User: What is the target?

Reply: It is an N-acetyltransferase from Paraflavitalea, possibly just one domain of the protein.

User: Here is the target sequence: MQPIEIRYATLDDLEAIRALYHAVTLQGSGIARRTAEVTDQYIRSFIRKSLDQGIILVAQQSVSGELVAEVHTARMEPAVFSHVLSDLTIVVHPAFQQYGIGRNIFQALLKEVEDHHPGILRVELVAKESNERALKFYELLGFIKEGRFEKRIASDGGGFEADIPMAWFNPKYK

And the starting design, a 75-residue minibinder: PLEPALNFLAFMLSVLAKFPSKEMAELVIEYAQKLIEILEAGYSDEEFQKKMAKLIQKMTDEAADIVVEYEAKNQ

Folding the sequences together gives this model.
């Protein structure tokens, strides 16, 4: 496998990020959006928000130039939440899955918070209860479960299931 | 070179299993043939990686178009 570079995204990455997100939706379990819901408007919106008020990183194969993972998060708008990064999404390309790509890019995100965002105390996310792999992954990265949002998300098989809120706390918060 | 090709084949088959249709089956067959052509061409490691990345992206875009059309007609 060729080397992977983790770097900040830009608006020039829009088409590559769209292709990455479509690949994830074609597998059907990586994000809470159907293929048709991954629009240029959606992607442009989260790139701009994260560049302006948060963090957005991509993992790029050095030789091919292919994007194989993406993570983004953005600060909450009201001033009382200015210490919080929220709306966190991470995707890993199913055809390029290796041990560690998701871990490496998420660890790069948390290191960015520690090194360059001392005003951020809390990074938060939600994962649906049936996504046991994601819940364990976040716990291994140091996230703590904070509850359950009962029946918040529609289940793939019909009905509803809980979303599980989780948070990570910046040890270098000042 | 065989591991990236196997991963791509597995990906295409998983997409077909989730969205079974004549159009998707034809797409998978088309891209399996293109994959064989790349494997037979004898590209350097660098060229092979670049060709594979483009092939995967192009197949993914076409598969997404098929799924979007299917979802639009059925909802």
């Amino acid at each position: 496998m060729q080397p992977i570079e983790i770097r900040y995204a830009t608006l020039d990455d829009l088409e590559a990020i769209r292709a990455l997100y479509h690949a994830v939706t074609l597998q059907g379990s990586g994000i809470a959006r159907r293929t048709a819901e991954v629009t240029d408007q959606y992607i442009r919106s989260f790139i701009r928000k994260s560049l302006d008020q948060g963090i957005i990183l991509v993992a790029q194969q050095s030789v091919s130039g292919e994007l194989v993972a993406e993570v983004h998060t953005a600060r909450m708008e009201p001033a009382v939440f200015s210490h919080v990064l929220s709306d966190l999404t991470i995707v890993v390309h199913p055809a390029f899955q290796q041990y560690g790509i998701g871990r490496n890019i998420f660890q790069a995100l948390l290191k960015e918070v520690e090194d360059h965002h001392p005003g951020i105390l809390r990074v938060e996310l939600v994962a649906k209860e049936s996504n046991e792999r994601a819940l364990k992954f976040y716990e291994l990265l140091g996230f703590i479960k904070e509850g359950r949002f009962e029946k918040r998300i529609a289940s793939d098989g019909g009905g509803f299931e809980a979303d599980i809120p989780m948070a990570w706390f910046n040890p270098k918060y000042k | 070179p065989l591991e990236p090709a196997l991963n791509f084949l597995a990906f295409m088959l998983s997409v077909l299993a989730k969205f079974p249709s004549k159009e998707m089956a034809e797409l998978v067959i088309e891209y399996a043939q293109k994959l064989i052509e790349i494997l037979e061409a004898g590209y350097s490691d660098e060229e092979f990686q670049k060709k594979m990345a483009k092939l995967i992206q192009k197949m993914t875009d076409e598969a997404a178009d098929i799924v979007v059309e299917y979802e639009a007609k059925n909802q």

Where is the site?

Reply: It spans the target's helical residues between Ala19 and Gln27, the Arg34 to Ala36 stretch, Gln2, and patches from Gln61 to Glu66 and His93 to Tyr99. All structures and outcomes here are computed by a structural model, so they are plausible but untested by measurement.

User: What happens to the binder with alanine 63 to lysine and glutamate 71 to glutamine?

Reply: Predicted affinity decreases, so the starting sequence remains the working design. Neither version has a reliable placement on the target, so contacts cannot explain the drop.

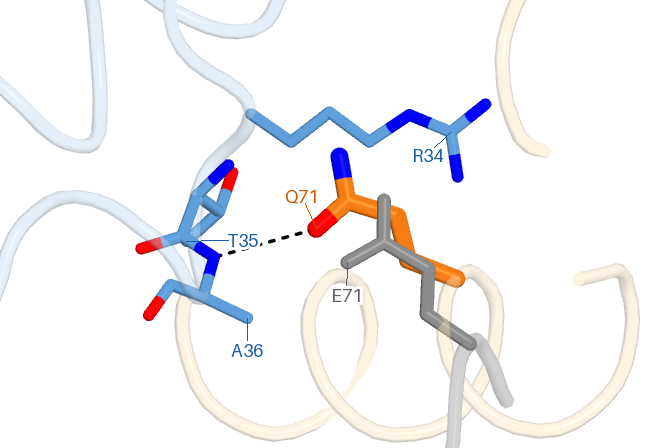
Glutamate 71 to glutamine near target Arg34, Thr35 and Ala36, with the old side chain gray, the new one orange and target residues blue. In every panel, a dashed line is a polar contact in that particular model; a bond that most other predictions lack is treated as absent in the text.

User: What about phenylalanine 19 to methionine, lysine 50 to glutamine and isoleucine 56 to valine?

Reply: These are predicted to improve binding, and the candidate becomes the working design. The binder now takes a defined position: its Gln50 hydrogen-bonds to the backbone of target Val63, and its Val56 grazes target Glu66. Met19, in a binder loop, makes no lasting contact. No single mutation can be credited.

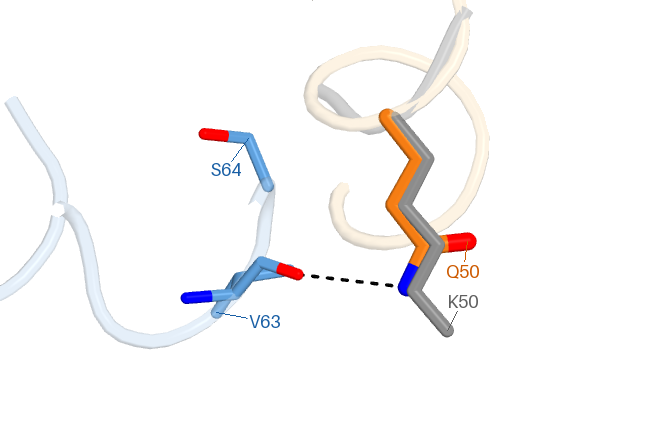
Lysine 50 to glutamine beside target Val63 and Ser64.

User: And glutamine 57 to alanine, alanine 63 to proline and alanine 64 to arginine?

Reply: The trio is predicted to destabilize the complex severely and is dropped. The original residues, all in the binder's third helix, rest against target Ala19, Leu26 and His22, respectively; the candidate has no dependable placement. Proline may disrupt the helix, and arginine may be too bulky beside His22.

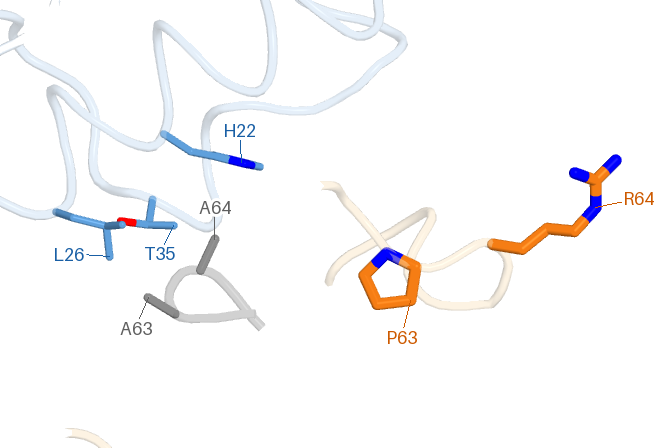
Alanine 64 to arginine and alanine 63 to proline, overlaid on the earlier pose near target His22, Leu26 and Thr35.

User: How do glutamate 3 to valine, alanine 63 to aspartate and valine 68 to leucine fare?

Reply: Predicted affinity decreases sharply, so none is kept. Binder Glu3 hydrogen-bonds to target Tyr99, which valine's side chain cannot do. Aspartate would put a charge against hydrophobic target Leu26, and leucine may crowd target Thr35 and Ala36, where Val68 fits. With the candidate's placement uncertain, these are only inferences.

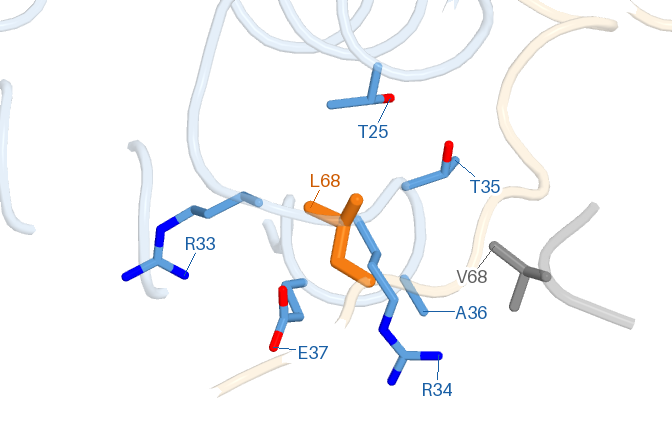
Valine 68 to leucine, overlaid on the earlier pose near target Thr25 and Arg33 through Glu37.

User: What follows from glutamine 49 to glutamate and valine 56 to arginine?

Reply: The pair is predicted to stabilize the complex greatly, giving a new working design. Where valine only brushes target Glu66, Arg56 forms a salt bridge with it and lies against target Phe96. Glu49 keeps the hydrogen bond to target Gln2 and leans on that residue instead of Val63 and Ser64, while binder Gln57 leaves its close fit with target Ala19. Arginine's reach and charge plausibly help, though its effect is not isolated.

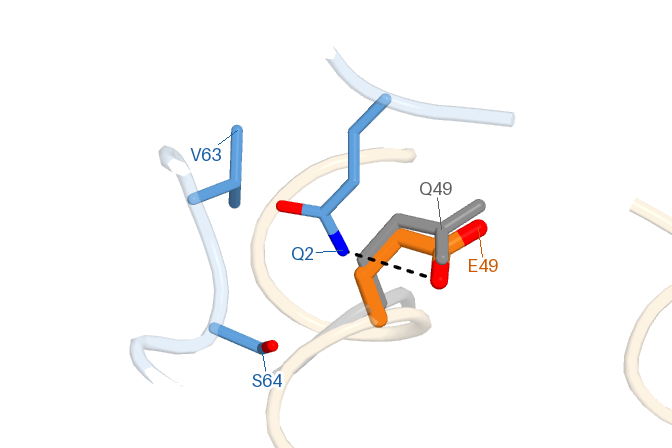
Glutamine 49 to glutamate with target Gln2, Val63 and Ser64.

User: What about phenylalanine 11 to tyrosine and valine 67 to leucine?

Reply: They are predicted to impair binding badly and are discarded. Phe11, in the binder's first helix, nestles against target Ala23, Gln27 and Pro94, while Val67 meets target Leu26. Both replacements are larger and might disturb that fit, but the candidate has no reliable pose to inspect.

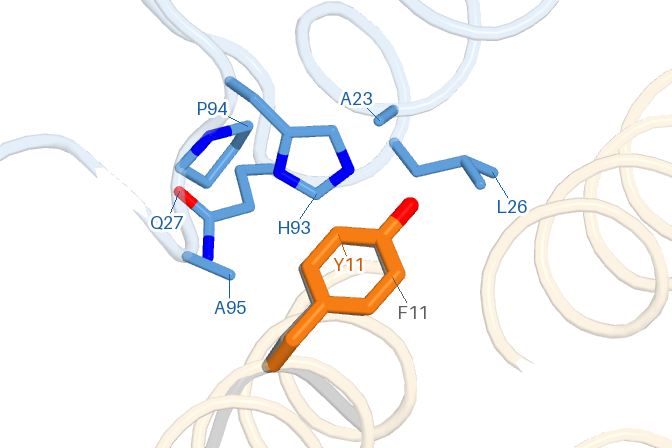
Phenylalanine 11 to tyrosine, overlaid on the earlier pose among target Ala23, Leu26, Gln27 and His93 through Ala95.

User: And proline 4 to glutamate alone?

Reply: Predicted affinity decreases steeply, so the working design stays. Neither residue touches the target steadily, yet the binder shifts. Its Glu3 and Asn7 lose their hydrogen bonds to target Tyr99, while Arg56 reaches Tyr99 and Ala95, and Gln57 bonds to target Gln61. The effect seems indirect.

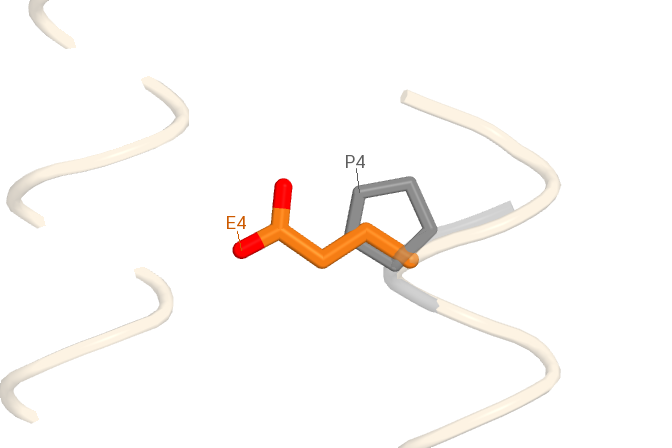
Proline 4 to glutamate, with the old binder overlaid on the new pose and no target residue close enough to draw.

User: What do leucine 2 to glutamate, phenylalanine 11 to tyrosine and valine 68 to serine do?

Reply: Predicted affinity is essentially unchanged, and they are not adopted. Binder position 2 still has no steady contact. Tyr11 retains target Ala23 and Pro94, trading Gln27 for His93, while the smaller Ser68 only skims Thr35 and Ala36. Binder Glu71 gains a hydrogen bond to Ala36's backbone, and Glu49 loses its bond to Gln2. Tyrosine can evidently be accommodated, casting suspicion on Leu67 in the earlier pair.

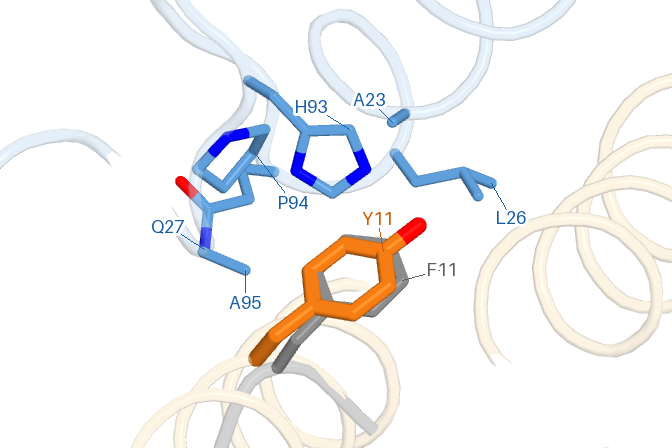
Phenylalanine 11 to tyrosine among target Ala23, Leu26, Gln27 and His93 through Ala95.

User: How about glutamate 3 to lysine and arginine 56 to lysine?

Reply: A large destabilization of the complex is predicted, so both are rejected. Lys56 preserves the salt bridge to target Glu66 but loses Phe96, perhaps for lack of arginine's flat guanidinium group. Lys3 gives up target Tyr99, and binder Asn7 loses its bond there too. New contacts with target Gln27 and Ser64 apparently do not compensate.

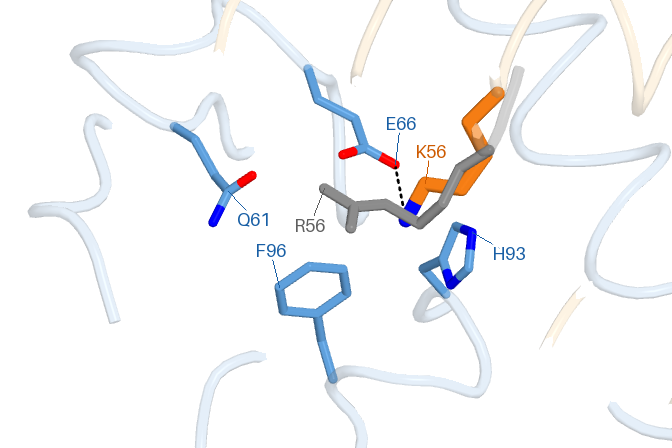
Arginine 56 to lysine with target Gln61, Glu66, His93 and Phe96.

User: And glutamine 57 to tyrosine alone?

Reply: It is predicted to impair binding heavily and is not kept. Gln57 lightly touches target Ala19 and Glu66; with tyrosine, the binder has no settled position. The ring may be hard to accommodate in this particular sequence.

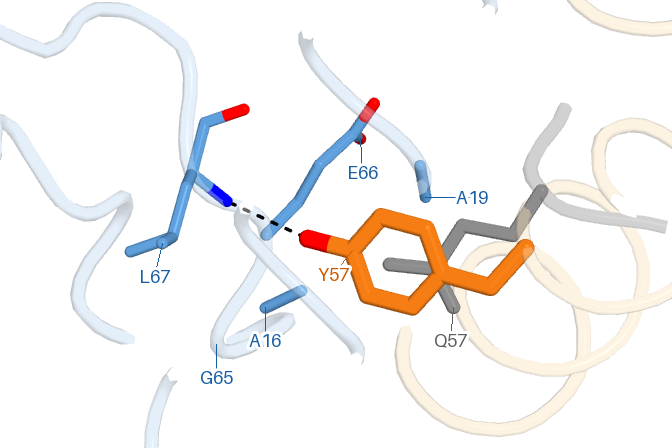
Glutamine 57 to tyrosine near target Ala16, Ala19, Gly65, Glu66 and Leu67.

User: What about proline 1 to methionine, proline 4 to glutamate, glutamine 50 to lysine and alanine 72 to lysine?

Reply: Predicted affinity increases, and all four enter the working design. The restored Lys50 lies against target Val63, probably through its hydrocarbon stem, where glutamine by now only grazes it. Glu4 brushes target Gln61 and Phe96; Met1 and Lys72 make no steady contact. Binder Lys18 gains target Gly28, Glu49 moves its hydrogen bond from Gln2 to Gln61, and Glu3 loses its bond to Tyr99. Since Glu4 is unfavorable alone, its effect appears to depend on context.

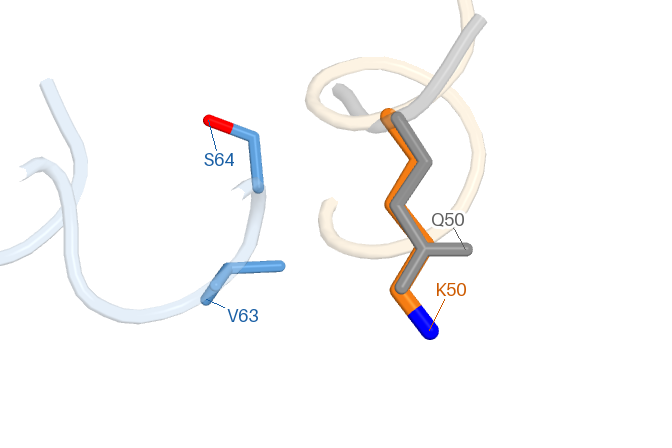
Glutamine 50 to lysine beside target Val63 and Ser64.

User: What comes of glutamine 57 to proline and valine 68 to glutamate?

Reply: Predicted affinity decreases substantially, leaving the working design as it is. Pro57 gains slight contact with target Ala19 and Glu66 but may distort its helix. Glu68 keeps target Ala36 and loses valine's contact with Thr35. Binder Lys18 leaves Gly28, though Glu3 regains its bond to Tyr99.

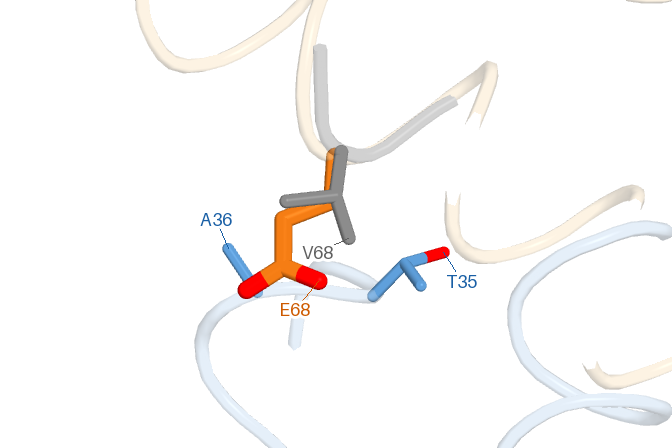
Valine 68 to glutamate beside target Thr35 and Ala36.

User: And aspartate 45 to asparagine, glutamate 46 to tyrosine and glutamate 49 to histidine?

Reply: Together they are predicted to destabilize the complex and are set aside. Asn45 loses aspartate's faint touch on target Gln2, while Tyr46 keeps target Val63. His49 stays against Gln2 but lacks the hydrogen bond to Gln61, and binder Lys50 leaves Val63. Those losses may outweigh Glu3's renewed bond to Tyr99.

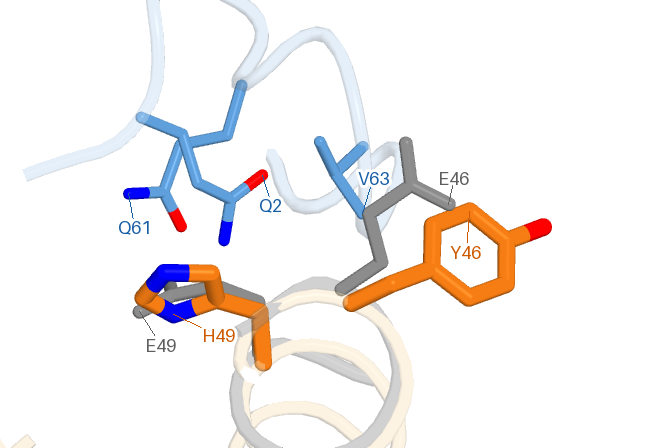
Glutamate 49 to histidine and glutamate 46 to tyrosine with target Gln2, Gln61 and Val63.

User: What does aspartate 65 to alanine do?

Reply: The mutation is predicted to improve binding and joins the working design. Neither residue contacts the target steadily, but binder Glu71 gains a hydrogen bond to the backbone of target Thr35. Alanine favors helices more than aspartate does, so it may steady this end of the third helix.

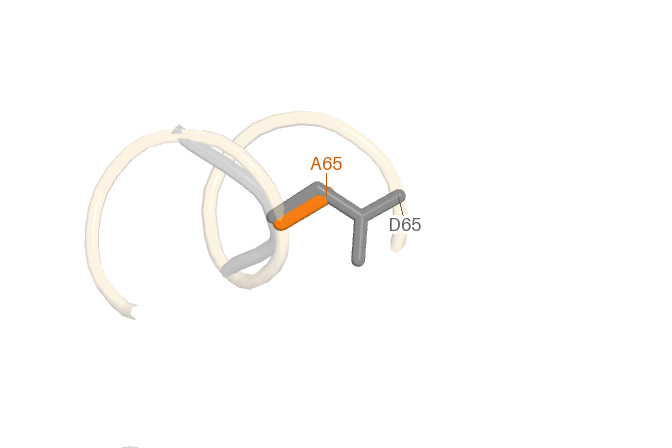
Aspartate 65 to alanine, with no target residue close enough to draw.

User: How about alanine 25 to leucine, glutamine 57 to tyrosine and glutamate 62 to arginine?

Reply: Predicted affinity holds about level, so they are not carried forward. Binder positions 25 and 62 remain without steady contact. Unlike Gln57, Tyr57 settles against target Ala16, Ala19 and Glu66 and hydrogen-bonds to Leu67's backbone, so the ring can fit here. Binder Glu4 also engages target Met1, Gln61 and Phe96. These gains may be offset as Glu49 loses its bond to Gln61, Lys50 leaves Val63, and Glu71 loses its salt bridge to target Arg34.

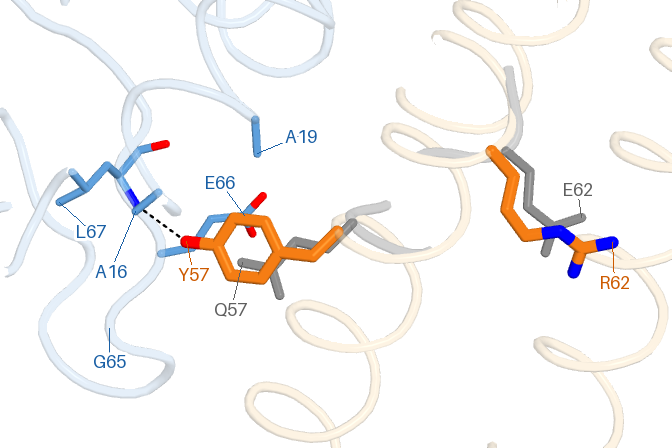
Glutamine 57 to tyrosine and glutamate 62 to arginine, shown with target Ala16, Ala19, Gly65, Glu66 and Leu67.

User: Which design is best overall?

Reply: The working design that gained Ala65 is best, with a confidently modelled interface and much higher predicted affinity than the start.

Its sequence is: MLEEALNFLAFMLSVLAKMPSKEMAELVIEYAQKLIEILEAGYSDEEFEKKMAKLRQKMTDEAAAIVVEYEKKNQ

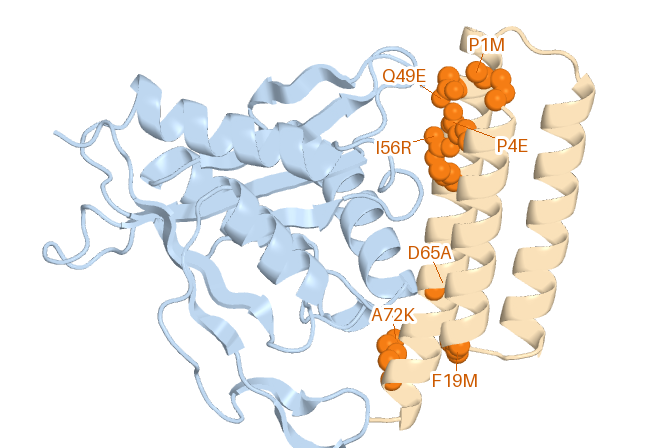
The whole final complex, with the target pale blue, the binder pale orange and side chains that differ from the start as orange spheres.

User: What does this target want from a binder?

Reply: The predictions favor an interface carried by the binder's first and third helices. In the first, an aromatic residue at 11 covers target Ala23 and Pro94, Val15 meets Leu26, and polar Asn7 hydrogen-bonds to Tyr99, with Glu3 alongside.

In the third, they favor compact side chains in the middle: Thr60, Ala63, Ala64 and Val67 against target His22, Ala23 and Leu26, and Val68 against Thr35 and Ala36. Long, charged side chains flank these. Arg56 pairs with target Glu66 and covers Phe96, Glu71 pairs with Arg34 and bonds to the nearby backbone, Glu49 bonds to Gln61, and Glu46 and Lys50 rest on Val63. Alanine is preferred to aspartate at 65.

They disfavor proline within the third helix, added bulk or charge at binder positions 63, 64, 67 and 68, and lysines at 3 and 56, though all that evidence comes from combined mutations. Glu4 and Tyr57 depend on the surrounding sequence, so neither should be assumed to transfer between designs.